Substitutions in a minibinder against a bacterial dehydrogenase

The starting design is a 66-residue minibinder with three helices and a short strand, which pairs with a strand of its target, a bacterial NAD(P)-dependent dehydrogenase of the short-subunit alcohol dehydrogenase family. All structures and binding effects here are a predictive model's best guesses, not measurements.

Target sequence: MTDDASATAAAQLIEEQAGRLDVLVNNAAIAGGMPQEPTRVDPATIRTVVETNVIGVIRVTNTMMPLLRRSASPRIVNMSSSVGSLTRQAGPAAEQTAGPVAVAYAPSKTFLNAVTLQYARELSGTNILINAGCPGYVATDLNGFRGVRTPEQGAAIAVKLATLPDDGPTGQFFNDTGVVPW

Starting binder: MKKDEDESEEERLRRIADESPGPMLFPFPPKEKRKKKEKVIRKLMKEGGYGKSILEVYEEIRKEFE

The predicted pose of the binder on its target:
């Protein structure tokens, strides 16, 4: 749950001290606990997870938008997850490569991906770069197919997207090795 | 606070993500103070902003750039 009063207070302080905001990293998220199989989940869990992982991101982004528009080089990074990739969820061996069945968490990241694209479409023609980052649940041969990365490893994509040059990508989904399919 | 000895590595990392810090706010362009921004992002994602409000995380960031 994003704190509206705290977001507004932060925006007011940033306006007073700097007059603009240049980088927003939306990292707050909850997993929602278990069980999350669709046939067993408490619907309230889904609401709580969506409220934090999606609605809260929209709330914070919109609160900061006036300050972001004043930046000469604004960057918005939405921390998502590869479990939100519909391509991977629907692909071969999804159960081994797309994380456990989780009807609150995984679709919340899919929803955040969709929100990221709608912002990118609205902000087309502006200087704002907005992208989704994956901290890296991707299984690889190098990590023995476990596909789970540490929080420190997940920071690399956040750093890269937050520091993109002005001609960098927007409206895309990345991990630290490249483009992640939607 | 909760321990979970039966927790898989994947479940542990998902729980840590559940405790991720709130939004990080930098009033510094991408080119300015880039190395310090990188260090702060890595620090906050590693250590977390667990239990901190958006304003508290921003104030912590601001102190790092004193």
């Amino acid at each position: 749950m994003t704190d509206d009063a705290s977001a507004t207070a932060a925006a007011q302080l940033i306006e007073e001290q700097a007059g603009r905001l240049d980088v927003l990293v939306n990292n707050a998220a909850i997993a929602g606990g278990m069980p999350q199989e669709p046939t067993r989940v408490d619907p309230a869990t889904i609401r709580t997870v969506v409220e934090t992982n999606v609605i809260g991101v929209i709330r914070v982004t919109n609160t900061m938008m006036p300050l972001l528009r004043r930046s000469a080089s604004p960057r918005i990074v939405n921390m998502s997850s590869s479990v939100g990739s519909l391509t991977r969820q629907a692909g071969p061996a999804a159960e081994q490569t797309a994380g456990p069945v989780a009807v609150a968490y995984a679709p919340s990241k899919t929803f955040l991906n969709a929100v990221t694209l709608q912002y990118a479409r609205e902000l087309s023609g502006t200087n704002i770069l907005i992208n989704a980052g994956c901290p890296g649940y991707v299984a690889t041969d190098l990590n023995g197919f476990r596909g789970v990365r540490t929080p420190e490893q997940g920071a690399a994509i956040a750093v890269k997207l937050a520091t993109l040059p002005d001609d960098g990508p927007t409206g895309q989904f990345f991990n630290d090795t490249g483009v992640v399919p939607w | 606070m909760k321990k979970d000895e039966d927790e898989s590595e994947e479940e542990r990392l998902r729980r840590i993500a559940d405790e991720s810090p709130g939004p990080m706010l930098f009033p510094f362009p991408p080119k300015e103070k880039r190395k310090k921004k990188e260090k702060v992002i890595r620090k906050l994602m590693k250590e977390g902003g667990y239990g901190k409000s958006i304003l508290e995380v921003y104030e912590e960031i601001r102190k790092e750039f004193e």

Binder Met24 and Phe26 form backbone hydrogen bonds with target Asp22, Val23 and Val25, while binder Leu25 rests against hydrophobic target residues Ile14, Leu21 and Met64. The binder's second helix lies along target residues Glu152 to Thr163, and its third along Ser6 to Gln17. This design is the current lead until a mutant surpasses it.

1. Problem: What's the predicted effect of Arg62Lys on binding? Solution: Strongly negative. Lysine keeps arginine's hydrogen bond and packing with target Gln17, so the local contacts don't explain the drop. Losses elsewhere may matter: binder Ile54 and Leu55 give up backbone hydrogen bonds to target Ser6, and binder Lys46 leaves target Glu152.

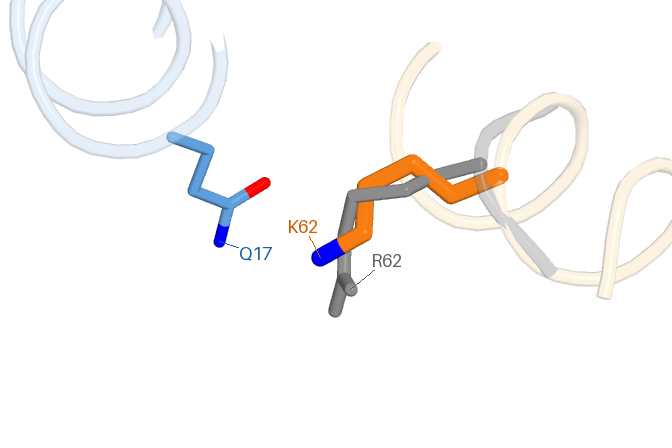
Arg62Lys beside target Gln17, with the old side chain gray, the new one orange and the target's residues blue. Dashes in these pictures mark polar contacts in a single prediction; only those that persist from model to model count as bonds in the text.

2. Problem: Would Ile16Tyr + Asp18Ile + Leu55Asp make the binder better? Solution: Probably not; it looks far worse. In a shifted pose, the new tyrosine meets target Val83, Gly99, Pro100 and Val138, and the isoleucine meets target Pro135. The aspartate trades leucine's contacts with target Ser6, Ala9 and Ala10 for a hydrogen bond to Gln17, and binder Pro30 loses its packing. The new contacts apparently fail to replace the old, though no single substitution can be blamed.

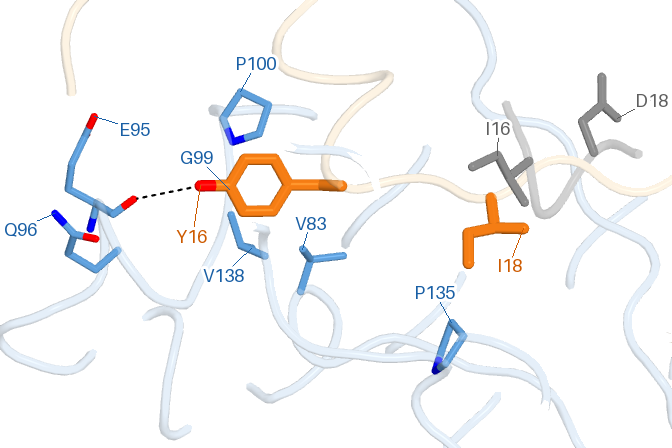
Ile16Tyr + Asp18Ile near target Val83, Pro100, Pro135 and Val138, with the old binder laid onto the new pose.

3. Problem: Does Glu10Asp + Pro29Gln + Lys46Arg raise, lower or preserve predicted binding? Solution: It preserves it. Binder position 10 still has no steady contact, the glutamine replaces packing on target Asp22 with a backbone hydrogen bond, and the arginine only grazes target Glu152, where lysine packs. Binder Glu32 gains a salt bridge with target Arg20, without net benefit.

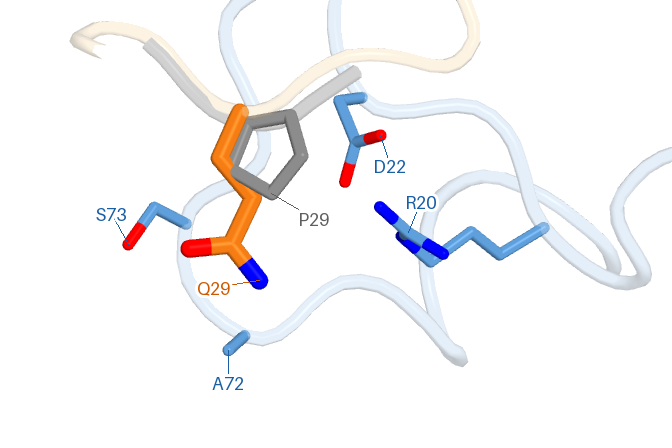
Pro29Gln among target Arg20, Asp22, Ala72 and Ser73.

4. Problem: Does Pro30Ile disrupt association with the target? Solution: Yes, modelled association is weaker. Isoleucine touches target Ser73, Arg75 and Thr163 just as proline does, leaving the cause unclear. Some packing appears elsewhere, but binder Asp18 also approaches target Asp3, and their negative charges may repel.

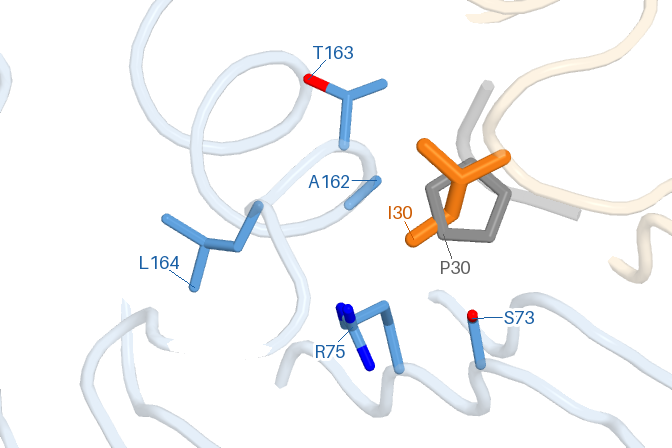
Pro30Ile beside target Ser73, Arg75 and Thr163.

5. Problem: Does Arg62Gln damage binding? Solution: It doesn't; predicted binding is stable. The shorter, neutral glutamine gives up the hydrogen bond and nearly all contact with target Gln17. Since lysine keeps that bond and fares badly, the bond seems not to decide the outcome here.

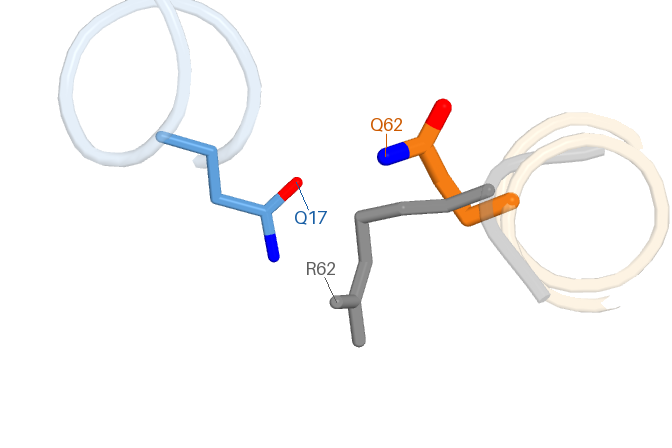
Arg62Gln next to target Gln17.

6. Problem: Does Glu9Ala + Pro21Ile + Leu55Phe cost us anything? Solution: No cost; computed binding holds. The alanine only brushes target Pro100, the isoleucine retains the backbone bond to target Ala28, and the larger phenylalanine extends leucine's packing to target Ser6 and Leu13. The pose shifts and binder Arg62 loses its hydrogen bond, so gains and losses may cancel.

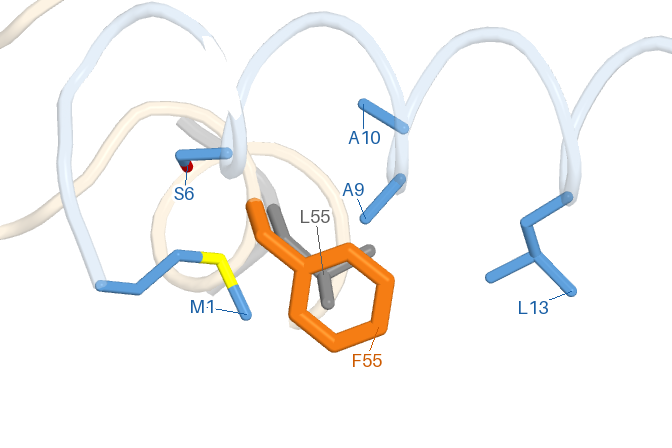
Leu55Phe against target Ser6, Ala9, Ala10 and Leu13.

7. Problem: What's the predicted effect of Pro21Ala on binding? Solution: Positive. This mutant becomes the current lead. Proline's backbone bond to target Ala28 gives way to faint contact with target Asn27 and Ala28, which doesn't account for the gain. Removing the rigid ring may let the loop before the binder's strand settle more comfortably.

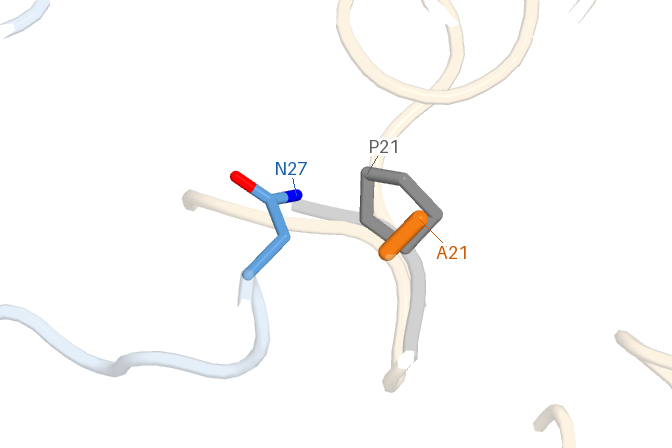
Pro21Ala near target Asn27.

8. Problem: Would Phe28Tyr make the binder better? Solution: Probably, yes, and it joins Pro21Ala in the current lead. Both residues bond through their backbone to target Asp22. Tyrosine's hydroxyl makes the ring more polar, but no new contact explains the improvement.

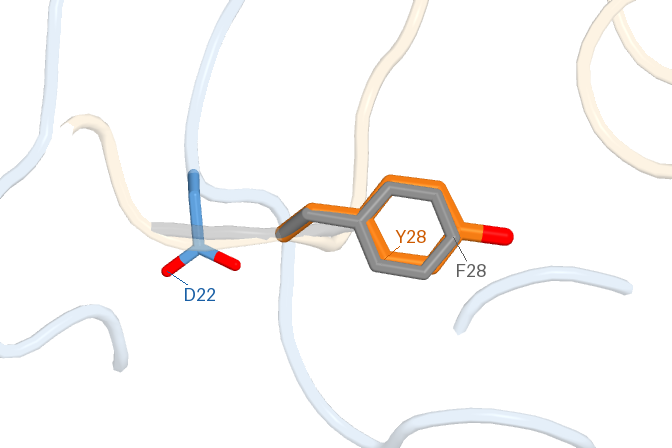
Phe28Tyr beside target Asp22.

9. Problem: Does Leu13Tyr in the binder raise, lower or preserve binding? Solution: It is predicted to preserve it. Leucine packs against target Phe145 and Pro151, whereas tyrosine finds no lasting partner, and binder Ser20 leaves target Ala28. These contacts appear dispensable.

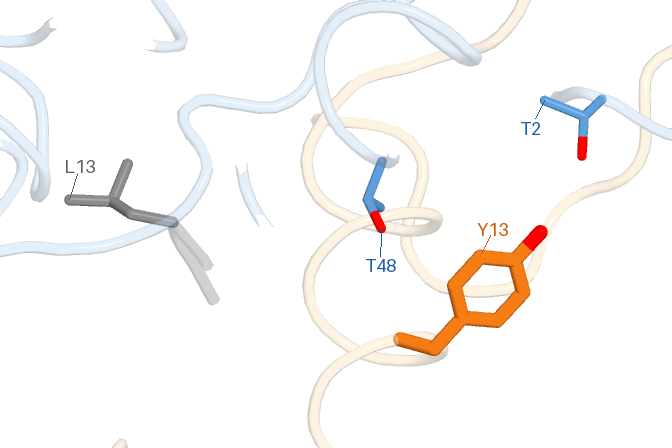
Leu13Tyr with target Thr2 and Thr48, the old binder overlaid on the new pose.

10. Problem: Does Ala21Ser disrupt association with the target? Solution: No, modelled association is unaffected. In this comparison alanine makes backbone bonds to target Asn27 and Ala28, while serine merely skims Ala28, and binder Ser53 loses its bond to target Ser6. Either small residue seems acceptable, and alanine stays.

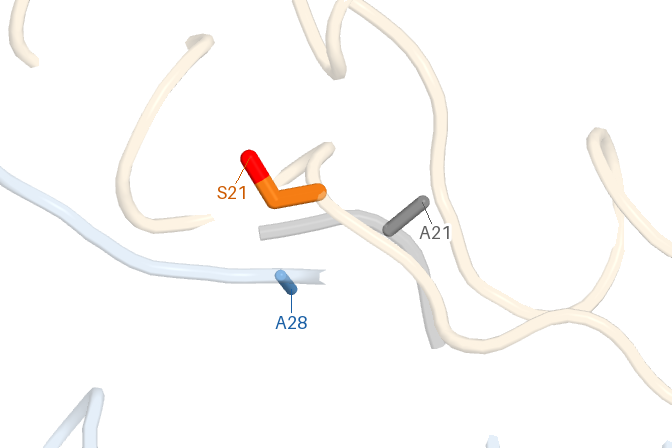
Ala21Ser near target Ala28, the old binder overlaid on the new pose.

11. Problem: Does Ile54Gln damage binding? Solution: It does; predicted binding suffers greatly. Isoleucine packs against target Ser6 and Ala7 and bonds to Ser6 through its backbone, but glutamine retains only the Ala7 contact. Binder Ser20 and Ala21 also lose contacts. A flexible, polar amide is probably a poor replacement for a branched hydrocarbon against this alanine-rich helix.

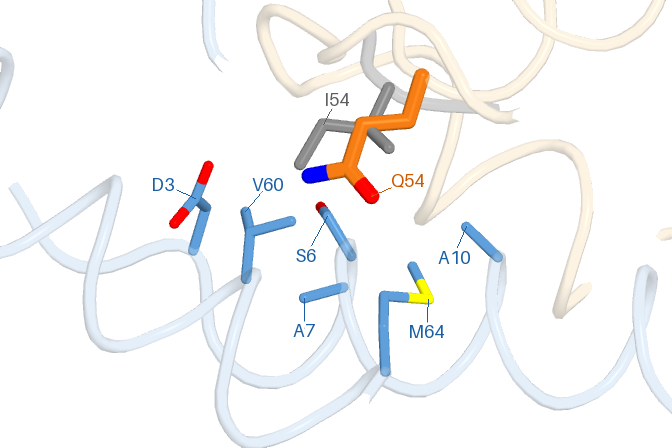
Ile54Gln among target Ser6, Ala7, Ala10, Val60 and Met64.

12. Problem: Does Pro30Ile + Lys37Tyr + Gly49Thr cost us anything? Solution: No, it gains predicted binding, and all three enter the current lead. The isoleucine keeps proline's contact with target Thr163 and exchanges Ser73 and Arg75 for Val23. The tyrosine rests on target Val23 and Thr163, which lysine scarcely reaches, and the threonine adds a hydrogen bond to target Asn27. Binder Leu13 and Pro27 gain packing, while binder Ser20 and Ala21 lose contacts. Pro30Ile alone hurts the starting design, so context may matter, but the credit cannot be divided.

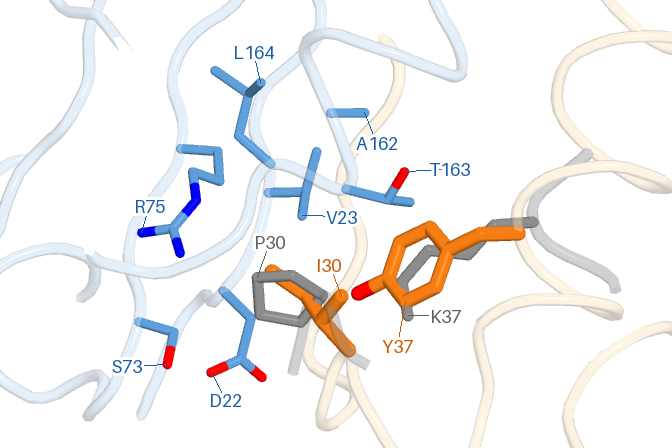
Pro30Ile + Lys37Tyr near target Val23, Ser73, Arg75 and Thr163.

13. Problem: What's the predicted effect of Pro29Asn + Tyr37Trp + Ile41Leu on binding? Solution: Strongly negative. The asparagine, like proline, hardly meets the target. The tryptophan keeps tyrosine's partners and adds target Ala162, and the leucine stays on target Ala158 and Val159. Yet the pose shifts: despite some new packing, binder Ile30 leaves target Val23 and binder Arg34 loses its bond to the backbone of target Thr163. Altered side-chain shapes may displace the second helix, though no substitution is isolated.

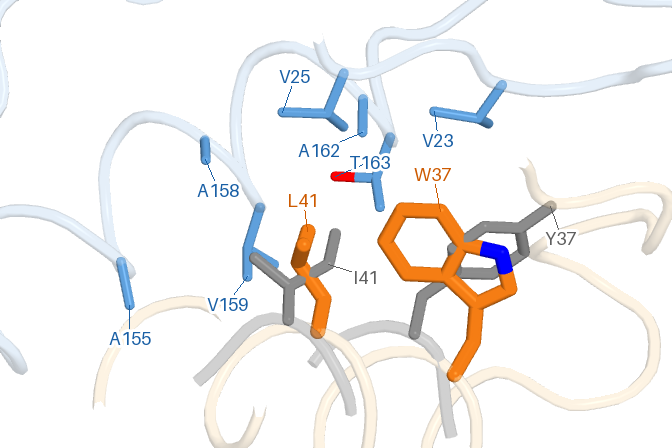
Tyr37Trp + Ile41Leu against target Val23, Ala158, Val159, Ala162 and Thr163.

14. Problem: Would Leu13Phe make the binder better? Solution: Probably not; it looks unchanged. The side chain swaps target Thr48 for Ala31 and Pro100, and binder Thr49 loses its bond to target Asn27. This position changes partners so freely that it is unlikely to be an anchor.

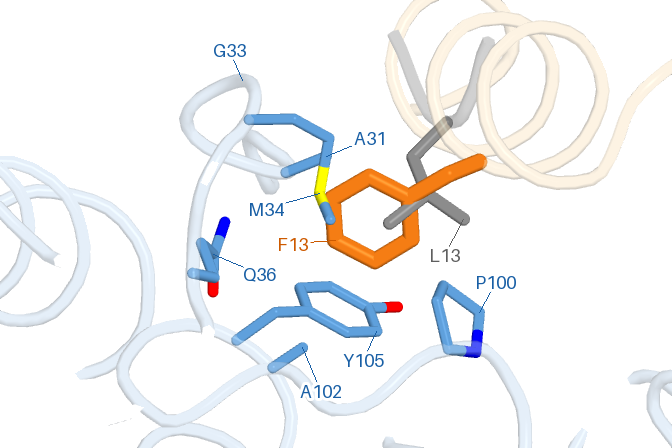
Leu13Phe near target Ala31, Met34 and Pro100, the old binder overlaid on the new pose.

15. Problem: Does Leu55Arg raise, lower or preserve computed binding? Solution: It preserves it. Arginine abandons leucine's packing on target Ala9 and Ala10 and only brushes target Leu13, while binder Arg34 loses a bond to target Thr163. Hydrophobic packing seems less important here than at neighboring binder Ile54.

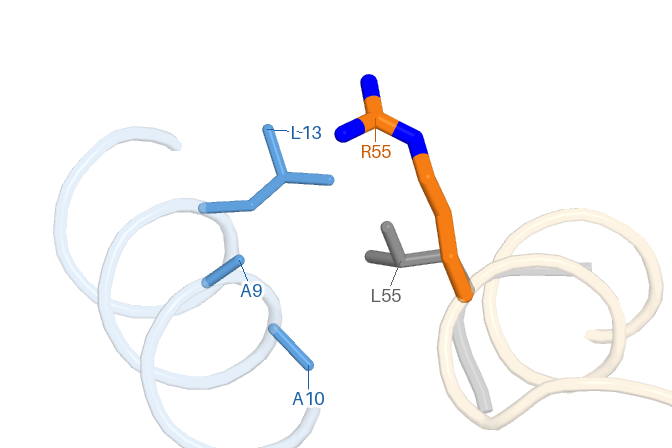
Leu55Arg beside target Ala9, Ala10 and Leu13.

16. Problem: Does Tyr37Gln disrupt association with the target? Solution: Yes, association is predicted to weaken. Tyrosine covers target Val23 and Thr163, but glutamine just grazes Val23, and binder Arg34 loses a bond to target Thr163. New contacts, including a salt bridge from binder Lys31 to target Asp166, don't compensate. This single substitution suggests that the ring's broad nonpolar face matters.

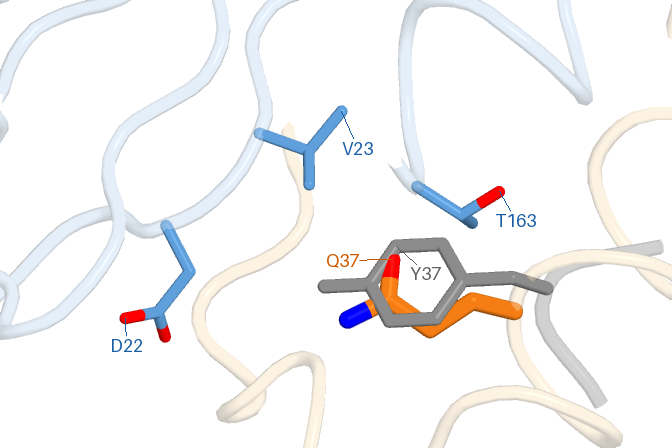
Tyr37Gln near target Asp22, Val23 and Thr163.

17. Problem: Does Glu9Tyr damage binding? Solution: It doesn't; binding is expected to be stable. Neither residue holds a steady contact with the target, which probably explains why trading a charge for a ring makes no difference.

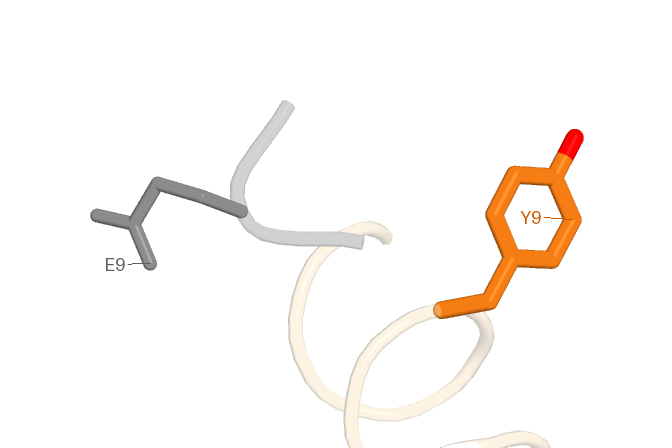
Glu9Tyr with the old binder overlaid on the new pose and no target residue near enough to draw.

The best design is mutant 12, which carries Pro21Ala + Phe28Tyr + Pro30Ile + Lys37Tyr + Gly49Thr. It is predicted to bind far better than the start, and its interface is modelled with confidence.

Final binder: MKKDEDESEEERLRRIADESAGPMLFPYPIKEKRKKYEKVIRKLMKEGTYGKSILEVYEEIRKEFE

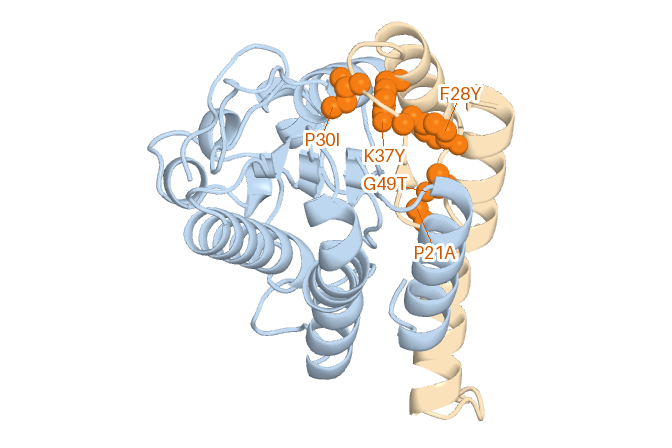
The final complex, with the target pale blue, the binder pale orange and side chains that differ from the start as orange spheres.

What does this target want from a binder? The predictions favor a strand at binder positions 24 to 26 paired with target Asp22 to Val25, with binder Leu25 and Pro27 covering the hydrophobic patch around target Ile14 and Leu21. No mutant alters this core, so its role is inferred from contacts. Around it, they favor a small residue at binder position 21 and tyrosine over phenylalanine at 28.

On one flank, the favored binder has Tyr37 against target Val23 and Thr163, with binder Arg34 hydrogen bonding and Ile41 packing nearby. On the other, it has hydrophobic Ile54 against target Ser6, Ala7 and Ala10, with binder Tyr58 farther along the same target helix. Binder Ile30 and Thr49 are supported only in combination with Tyr37, while binder positions 9 and 13 tolerate change and 55 accepts arginine.

The predictions disfavor glutamine at binder positions 37 and 54, lysine at 62, Pro30Ile alone in the starting design, and the pose-shifting combinations containing Leu55Asp or Tyr37Trp. Extra contacts alone do not guarantee better predicted binding, especially when established ones are lost in exchange.